Binder design against the N-terminal domain of a PadR-type transcription regulator

A single phenylalanine stands out on the surface considered here, an aromatic side chain on a helix otherwise crowded with charged residues. It belongs to the PadR N-terminal domain-containing transcription regulator from Halorubrum, a member of a family of DNA-binding proteins that control gene expression. The target sequence, which may be one domain of the protein, is: MSSDSTTPTTDPETHRIRHTDLTMFQIDILAVCARLEASLGEVKGLAIKDGLEDVIGKPVNHGRLYPNLDELATKGLIEKGKIDDRSNSYRVTQEGFRVLDERRDHIARAIDGGA

The phenylalanine is Phe97. Around it on the same helix lie Gln94, Glu95, Arg98, Asp101, Arg104 and Asp105. A second helix contributes Ala34, Glu37 and Ala38, followed by a loop with Leu40, Gly41 and Glu42. A pair of strands adds Glu79, Lys80 and Gly81 on one side and Ser89, Tyr90, Arg91 and Val92 on the other. The site thus mixes small greasy patches with charges of both signs.

The binder is a minibinder of 94 residues, and its starting sequence is: EITMNFMLELISKKEAKKIKKKVKKAGGKLYIRTITLKSGEKLKALIYLLPPLNKKSKDPKNWNIRVAFLTKKRPPDKNKDEIYEKIVKIIEKQ

Computed backbone of the complex, before any changes:
Amino acid sequence: MSSDSTTPTTDPETHRIRHTDLTMFQIDILAVCARLEASLGEVKGLAIKDGLEDVIGKPVNHGRLYPNLDELATKGLIEKGKIDDRSNSYRVTQEGFRVLDERRDHIARAIDGGA
Amino acid sequence: EITMNFMLELISKKEAKKIKKKVKKAGGKLYIRTITLKSGEKLKALIYLLPPLNKKSKDPKNWNIRVAFLTKKRPPDKNKDEIYEKIVKIIEKQ
């Protein structure tokens, strides 16, 4: 059964952050943060930086990382907590996971032939 | 609407103990349950709810939901919706 590409929306959610509203770098931040939470529980900015460098294969500077973390927090996709005076912890929100899942589904549909 | 997180990962018993300890420290809630799929396959899940880091929410309905599996295989993505529904029902019964 094929379905119409235009699916009607019956939910009051008329606009939510889409995976396409984020840069690839921001998607990578969310993915790295989610993965690190599974392993470590408490995720610091430096751990995210290191994880990103492993994925991207080149250095990630503070001036790029932290403004993007703040933007993701403003968008409600990541939450920021204070560990102490010098460091913050980060955690992907339920909304952040929805965006990651949307991205994963988009890629999976392309690979699977759009069925 | 509750959106299921995507930490559908296998964990060891040692990792499960670490998570239990961190959830308790954070004031969260943790459940260990067996989910039986329509196929008959059984998944042992560690389901945990974490209060927001900002400390404002006291209602567990607004908390972050996490799932990790103590099974030998990662659950297939095609079963995601079924797993999500069963987890939501488990949480609602608590």

The poses and binding changes described below are what a computational model predicts, not what anyone has observed. Each variant is compared with the baseline, meaning the best design so far, and its mutations are kept only if it becomes the new baseline. The starting design has no reliably predicted pose, so the contacts of its residues cannot be stated.

The first variant carries T3S in the N-terminal loop, E9N in strand 1 and L50K in strand 3. None of the three original residues has a dependable contact in the baseline. On a first computed assessment, the combination seems to hurt binding, and the baseline stands. The new residues have no trustworthy placement either, so the contacts do not explain the result.

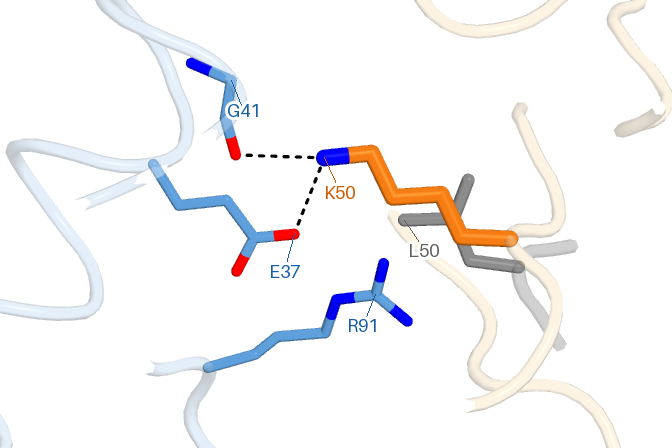
Close-up of L50K, with the old side chain in gray, the new one in orange and the target's Glu37, Gly41 and Arg91 in blue. Throughout, dashed lines are the polar contacts of just the one model drawn; the discussion ignores those that don't recur across predictions.

The next variant changes two neighbors in the loop after strand 3, P52A and L53Y. What Pro52 and Leu53 touch in the baseline is likewise unknown. Modeling suggests that, upon these mutations, the binder loses affinity for the target, and neither is kept. Ala52 and Tyr53 are not confidently placed, and the pair cannot be separated.

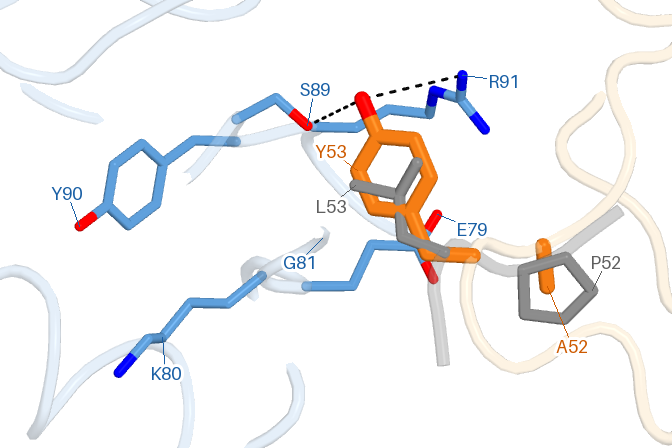
Close-up of L53Y and P52A, with the target's Glu79, Lys80, Gly81, Ser89, Tyr90 and Arg91.

L50Y returns to strand 3 and is joined by R66I in strand 4, which exchanges a charged side chain for a greasy one. Neither Leu50 nor Arg66 has a contact that can be relied on beforehand. The complex formed by the target and this variant is predicted to be looser than with the baseline, which is retained. No dependable contacts emerge for Tyr50 or Ile66. Isoleucine can neither pair with an acidic residue nor hydrogen-bond through its side chain, which may matter on so charged a surface.

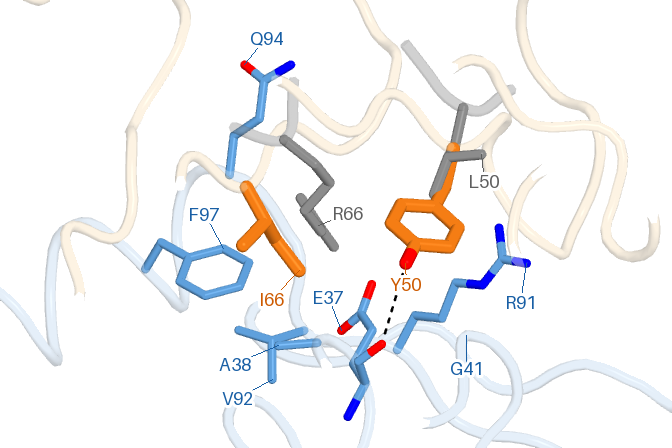
Close-up of R66I and L50Y, with the target's Glu37, Ala38, Gly41, Arg91, Val92, Gln94 and Phe97.

N64K is a single mutation in strand 4, replacing a neutral polar side chain with a positively charged one. The contacts of Asn64 are not defined in the baseline. The mutation seems, by prediction, to hurt binding, and asparagine stays. Lys64 has no settled pose, so its contacts offer no reason.

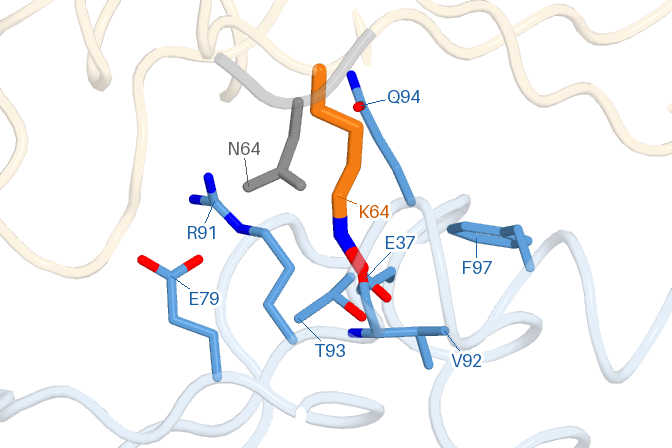
Close-up of N64K, with the target's Glu37, Glu79, Arg91, Val92, Thr93, Gln94 and Phe97.

Another variant combines T3F in the N-terminal loop, L53D in the loop after strand 3 and I65M in strand 4. The three residues replaced have no known partners on the target. Modeling suggests that the binder loses affinity upon this change, and the baseline is unaltered. The new residues are not reliably positioned, and the effect cannot be assigned to any one of them.

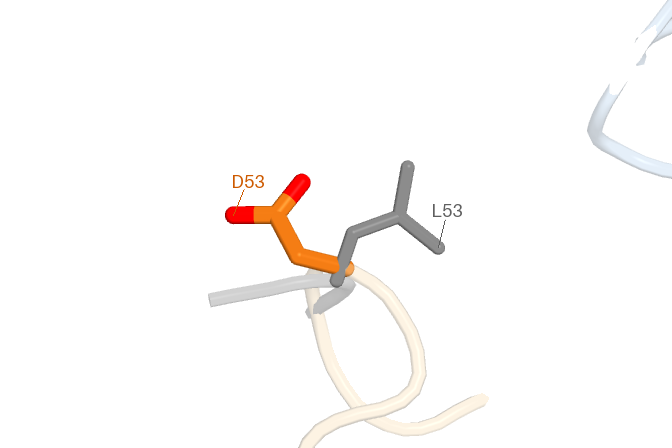
Close-up of L53D, with the old binder laid onto the new pose and no target residue close enough to be drawn.

L53K tests a positive charge at the same loop position, on its own. Leu53 still has no contact that can be named. The complex with this variant is likely looser than with the baseline, according to the model, and leucine remains. Lys53 gains no dependable contact. A plausible reason is that a charged side chain at this position gives up the greasy character of leucine.

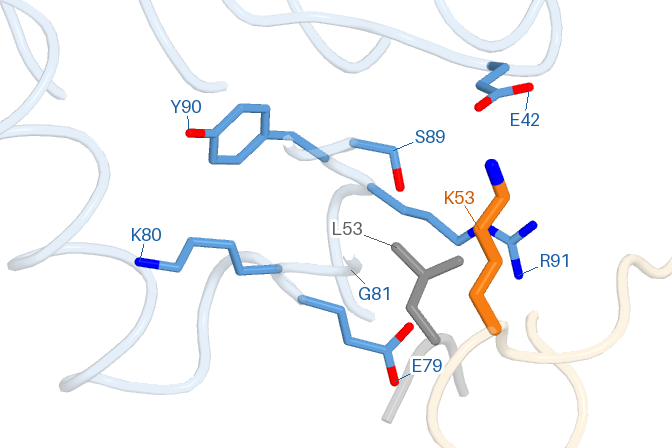
Close-up of L53K, with the target's Glu42, Glu79, Lys80, Gly81, Ser89, Tyr90 and Arg91.

F6W, in the N-terminal loop, enlarges one aromatic ring into another, while L50M in strand 3 exchanges one greasy side chain for a more flexible one. Neither Phe6 nor Leu50 can be assigned a partner. This pair seems to hurt binding in the prediction and is not carried forward. Both changes preserve a largely nonpolar character, and with no firm pose for either residue the cause stays open.

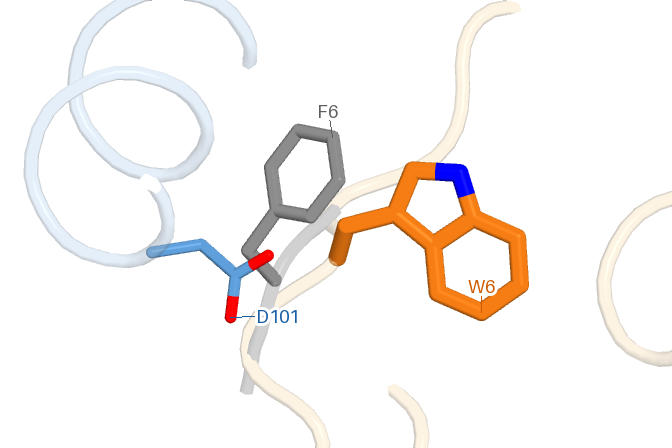
Close-up of F6W, with the old binder laid onto the new pose and the target's Asp101.

T3H and F6H place two histidines in the N-terminal loop, and L50D puts an acidic residue in strand 3. The original residues again lack defined contacts. Modeling suggests a loss of affinity for the target, and all three mutations are dropped. The replacements have no reliable placement, so it remains unclear which of them matters.

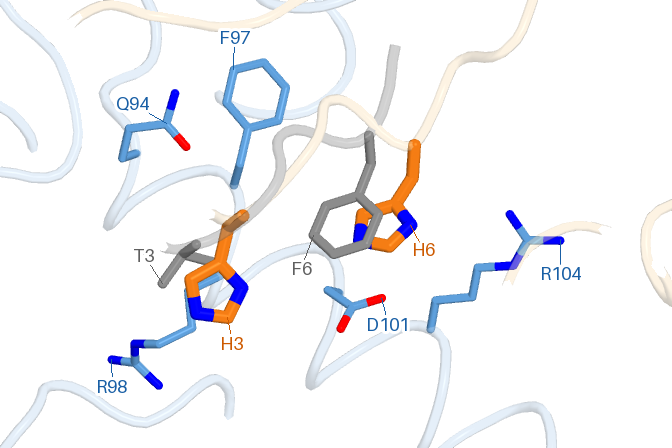
Close-up of F6H and T3H, with the target's Gln94, Phe97, Arg98, Asp101 and Arg104.

N5D adds a negative charge to the N-terminal loop, and K22R exchanges one basic side chain for another in helix 1. Asn5 and Lys22 have no established contacts in the baseline. The complex with this variant is predicted to be about as tight as the baseline, which therefore stays as it is. Asp5 has no lasting contact with the target, whereas Arg22 lies against Glu37 and Gly41 and forms a salt bridge with Glu37. That pairing of opposite charges suits the site, though it brings no predicted gain here.

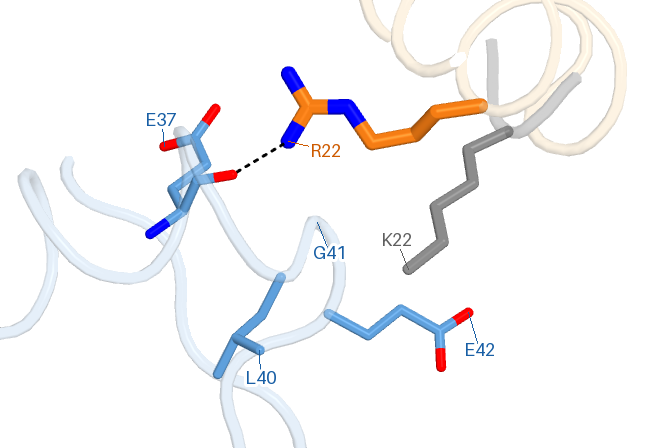
Close-up of K22R, with the target's Glu37, Leu40, Gly41 and Glu42.

L53P is a single mutation to the most rigid of the standard residues. The partners of Leu53 remain undefined. It seems to hurt binding, as far as the model can tell, and is set aside. Pro53 has no trusted contacts, so the loss has no visible explanation at the interface.

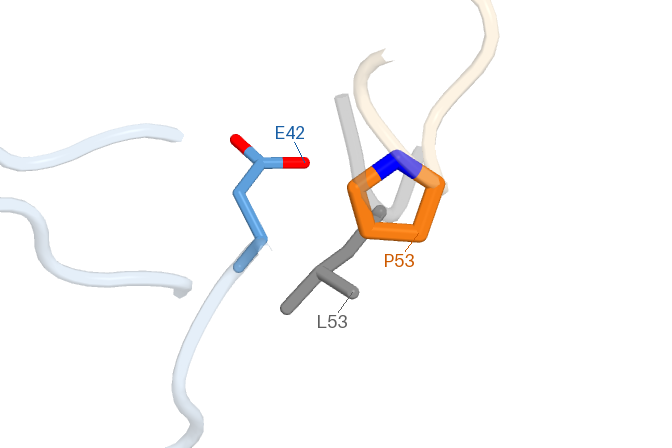
Close-up of L53P, with the old binder laid onto the new pose and the target's Glu42.

E9Y in strand 1 and L53F in the loop after strand 3 each introduce an aromatic ring. Glu9 and Leu53 have no dependable contacts beforehand. Modeling suggests that the binder gains affinity for the target, and both mutations enter the baseline. Tyr9 now rests against Ala38. Phe53 lies across Glu79, Lys80, Gly81, Ser89, Tyr90 and Arg91, and its backbone hydrogen-bonds to Glu79. The broad nonpolar ring probably helps Phe53 cover this surface, but the two mutations are not tested apart.

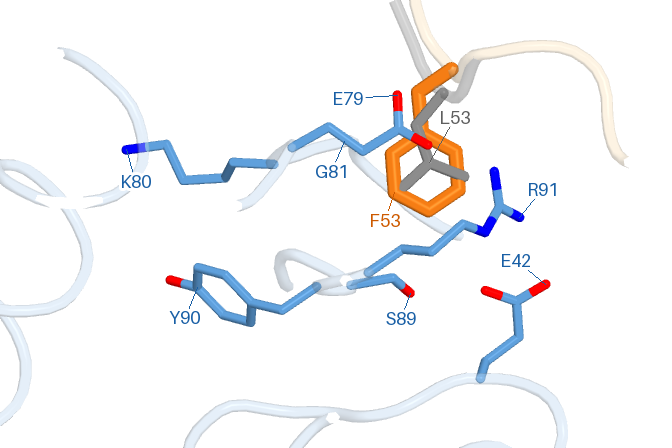
Close-up of L53F, with the target's Glu42, Glu79, Lys80, Gly81, Ser89, Tyr90 and Arg91.

N64H revisits strand 4. In the new baseline Asn64 hydrogen-bonds to Glu79 and rests on Arg91. The complex with this variant is likely tighter than with the baseline, again by prediction, and His64 is kept. It retains both contacts, reaches Thr93, and adds a side-chain hydrogen bond to the backbone of Val92. Elsewhere Asn5 gains a hydrogen bond to Asp101, while Lys22 loses its salt bridge with Glu37 and its hydrogen bond to that residue's backbone. The likely benefit of histidine is a larger side chain that is still able to hydrogen-bond.

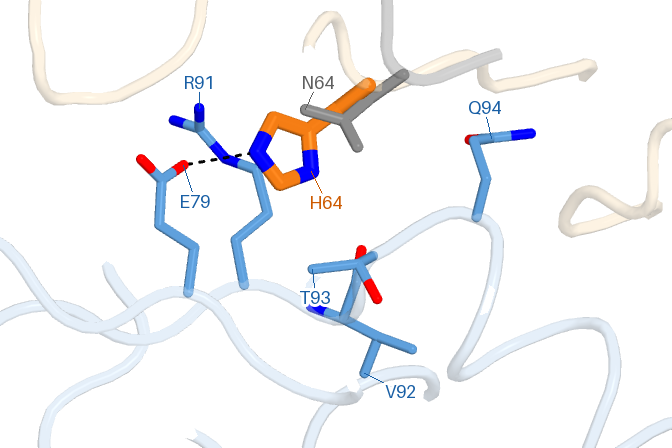
Close-up of N64H, with the target's Glu79, Arg91, Val92, Thr93 and Gln94.

M7L exchanges one greasy side chain for another in strand 1. Met7 touches Ala34, Glu37 and Phe97. The mutation seems binding-neutral in the model, and methionine stays in the baseline. Leu7 keeps only the contact with Phe97. The two side chains are similarly nonpolar, which probably accounts for the small effect.

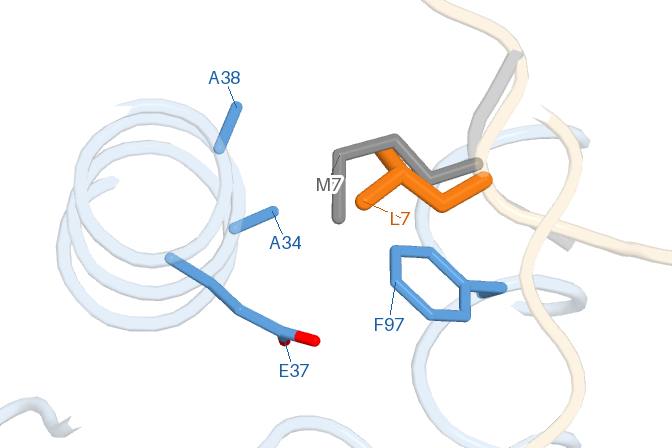
Close-up of M7L, with the target's Ala34, Glu37, Ala38 and Phe97.

K22D in helix 1, N62Y in a loop and K80E in helix 2 form the next variant. Lys22 hydrogen-bonds to the backbone of Leu40, and Asn62 has no lasting contact. Lys80 forms salt bridges with Asp101 and Asp105, although it also sits near the like-charged Arg104. Modeling suggests a large loss of affinity, and none of the three is adopted. Asp22 has only a marginal contact with Leu40, Tyr62 finds no steady partner, and Glu80 makes no steady contact at all. Asn5 loses its hydrogen bond to Asp101, and Arg66 no longer rests on Glu37 or Arg91. Reversing the charge opposite two aspartates is a likely contributor, but the mutations come together.

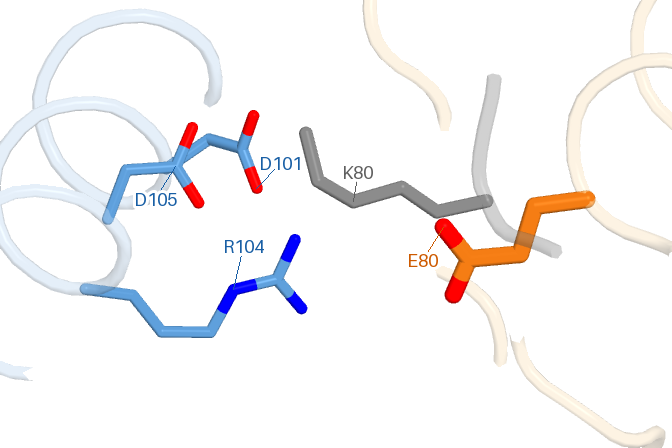
Close-up of K80E, with the target's Asp101, Arg104 and Asp105.

N5G removes a side chain from the N-terminal loop. Asn5 rests on Phe97 and Arg98, hydrogen-bonds to Asp101, and forms a backbone hydrogen bond to Gln94. The complex with Gly5 is predicted to be tighter than with the baseline, and the mutation is carried forward. Only the backbone bond to Gln94 survives at this position, while Thr3 now settles against Gln94 and Glu95. The smaller residue may give the loop room to do so, though the listed contacts explain the gain only in part.

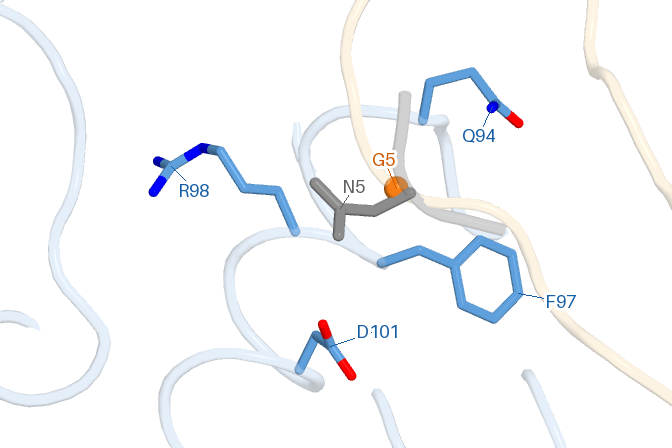
Close-up of N5G, with the target's Gln94, Phe97, Arg98 and Asp101.

M7L appears again, now with D77W in helix 2. Met7 touches Ala34, Ala38 and Phe97, and Asp77 has no steady contact. The pair seems to help binding in the prediction, and both mutations join the baseline. Leu7 rests on Glu37 and Phe97, while Trp77 covers Asp101 and Arg104 and hydrogen-bonds to Asp105. Arg66 loses contacts with Gln94 and Phe97. Since M7L alone is neutral on an earlier baseline, the large aromatic Trp77 is the likelier source of the gain, without being proven so.

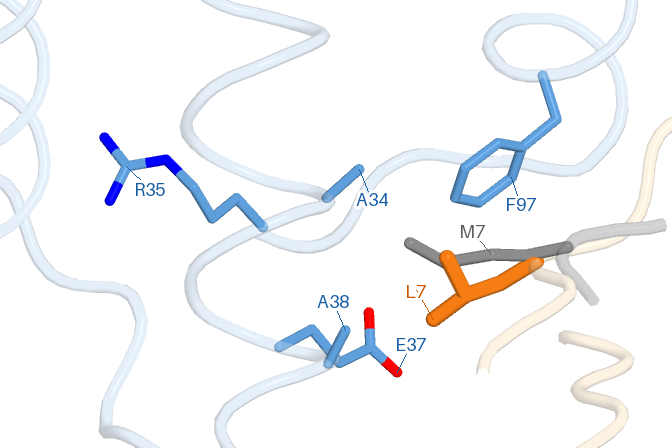
Close-up of M7L, with the target's Ala34, Arg35, Glu37, Ala38 and Phe97.

M4G in the N-terminal loop, P60L in the loop before strand 4 and R66Y in strand 4 are combined. Met4 only grazes Arg98 and Asp101, and Pro60 has no steady contact. Arg66 forms a salt bridge with Glu37 and a hydrogen bond to the backbone of Val92, but lies close to the like-charged Arg91. Modeling suggests that the binder gains affinity, and all three mutations are kept. Tyr66 rests on Glu37 and hydrogen-bonds to it, the backbone of Leu60 bonds to Gln94, and Gly4 makes only glancing contacts. Thr3 exchanges its contacts with Gln94 for a hydrogen bond to Arg16. Removing a positive charge beside Arg91 may help, but the three effects cannot be separated.

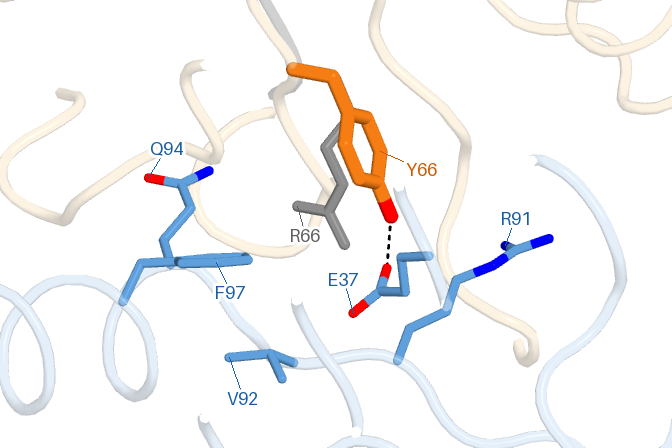
Close-up of R66Y, with the target's Glu37, Arg91, Val92, Gln94 and Phe97.

This last variant is the best design overall. It is predicted to bind far better than the starting design, and its interface is modeled with confidence. Its sequence is: EITGGFLLYLISKKEAKKIKKKVKKAGGKLYIRTITLKSGEKLKALIYLLPPFNKKSKDLKNWHIYVAFLTKKRPPWKNKDEIYEKIVKIIEKQ

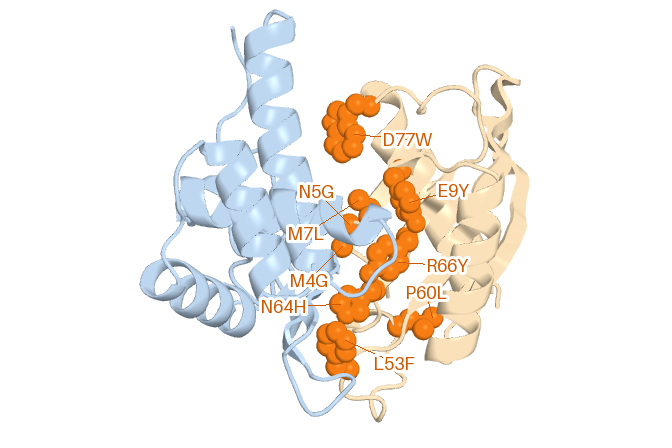
The whole final complex, with the target in pale blue, the binder in pale orange and the side chains that differ from the start as orange spheres.

Taken together, the predictions favor a binder that meets this target with aromatic and greasy side chains, supported by a few well-placed polar ones. At position 53 they favor phenylalanine, which spreads over the strands around Glu79 and Arg91. Lysine and proline each fare worse there alone, as do tyrosine and aspartate in company, so an aromatic ring by itself may not suffice. Position 64 favors histidine, which bonds to Glu79 and the backbone of Val92, whereas lysine, tried on the starting design, does not help.

Near Phe97 and Ala38, position 7 needs a greasy side chain, with methionine and leucine nearly interchangeable, and Tyr9 adds a contact with Ala38. Position 5 favors glycine, whose backbone bonds to Gln94. At position 66, tyrosine can bond to Glu37 without placing a charge beside Arg91, and isoleucine, which cannot form that bond, fares worse in its one combination.

Along the helix bearing Asp101 and Asp105, the predictions favor a large aromatic residue at position 77 and a basic one at position 80. Acidic residues at positions 22 and 80 are best avoided, although they are tested only together. Leu50, which rests on Arg91 in the final design, is also best left alone, since every variant that replaces it is predicted to be worse, always alongside other mutations.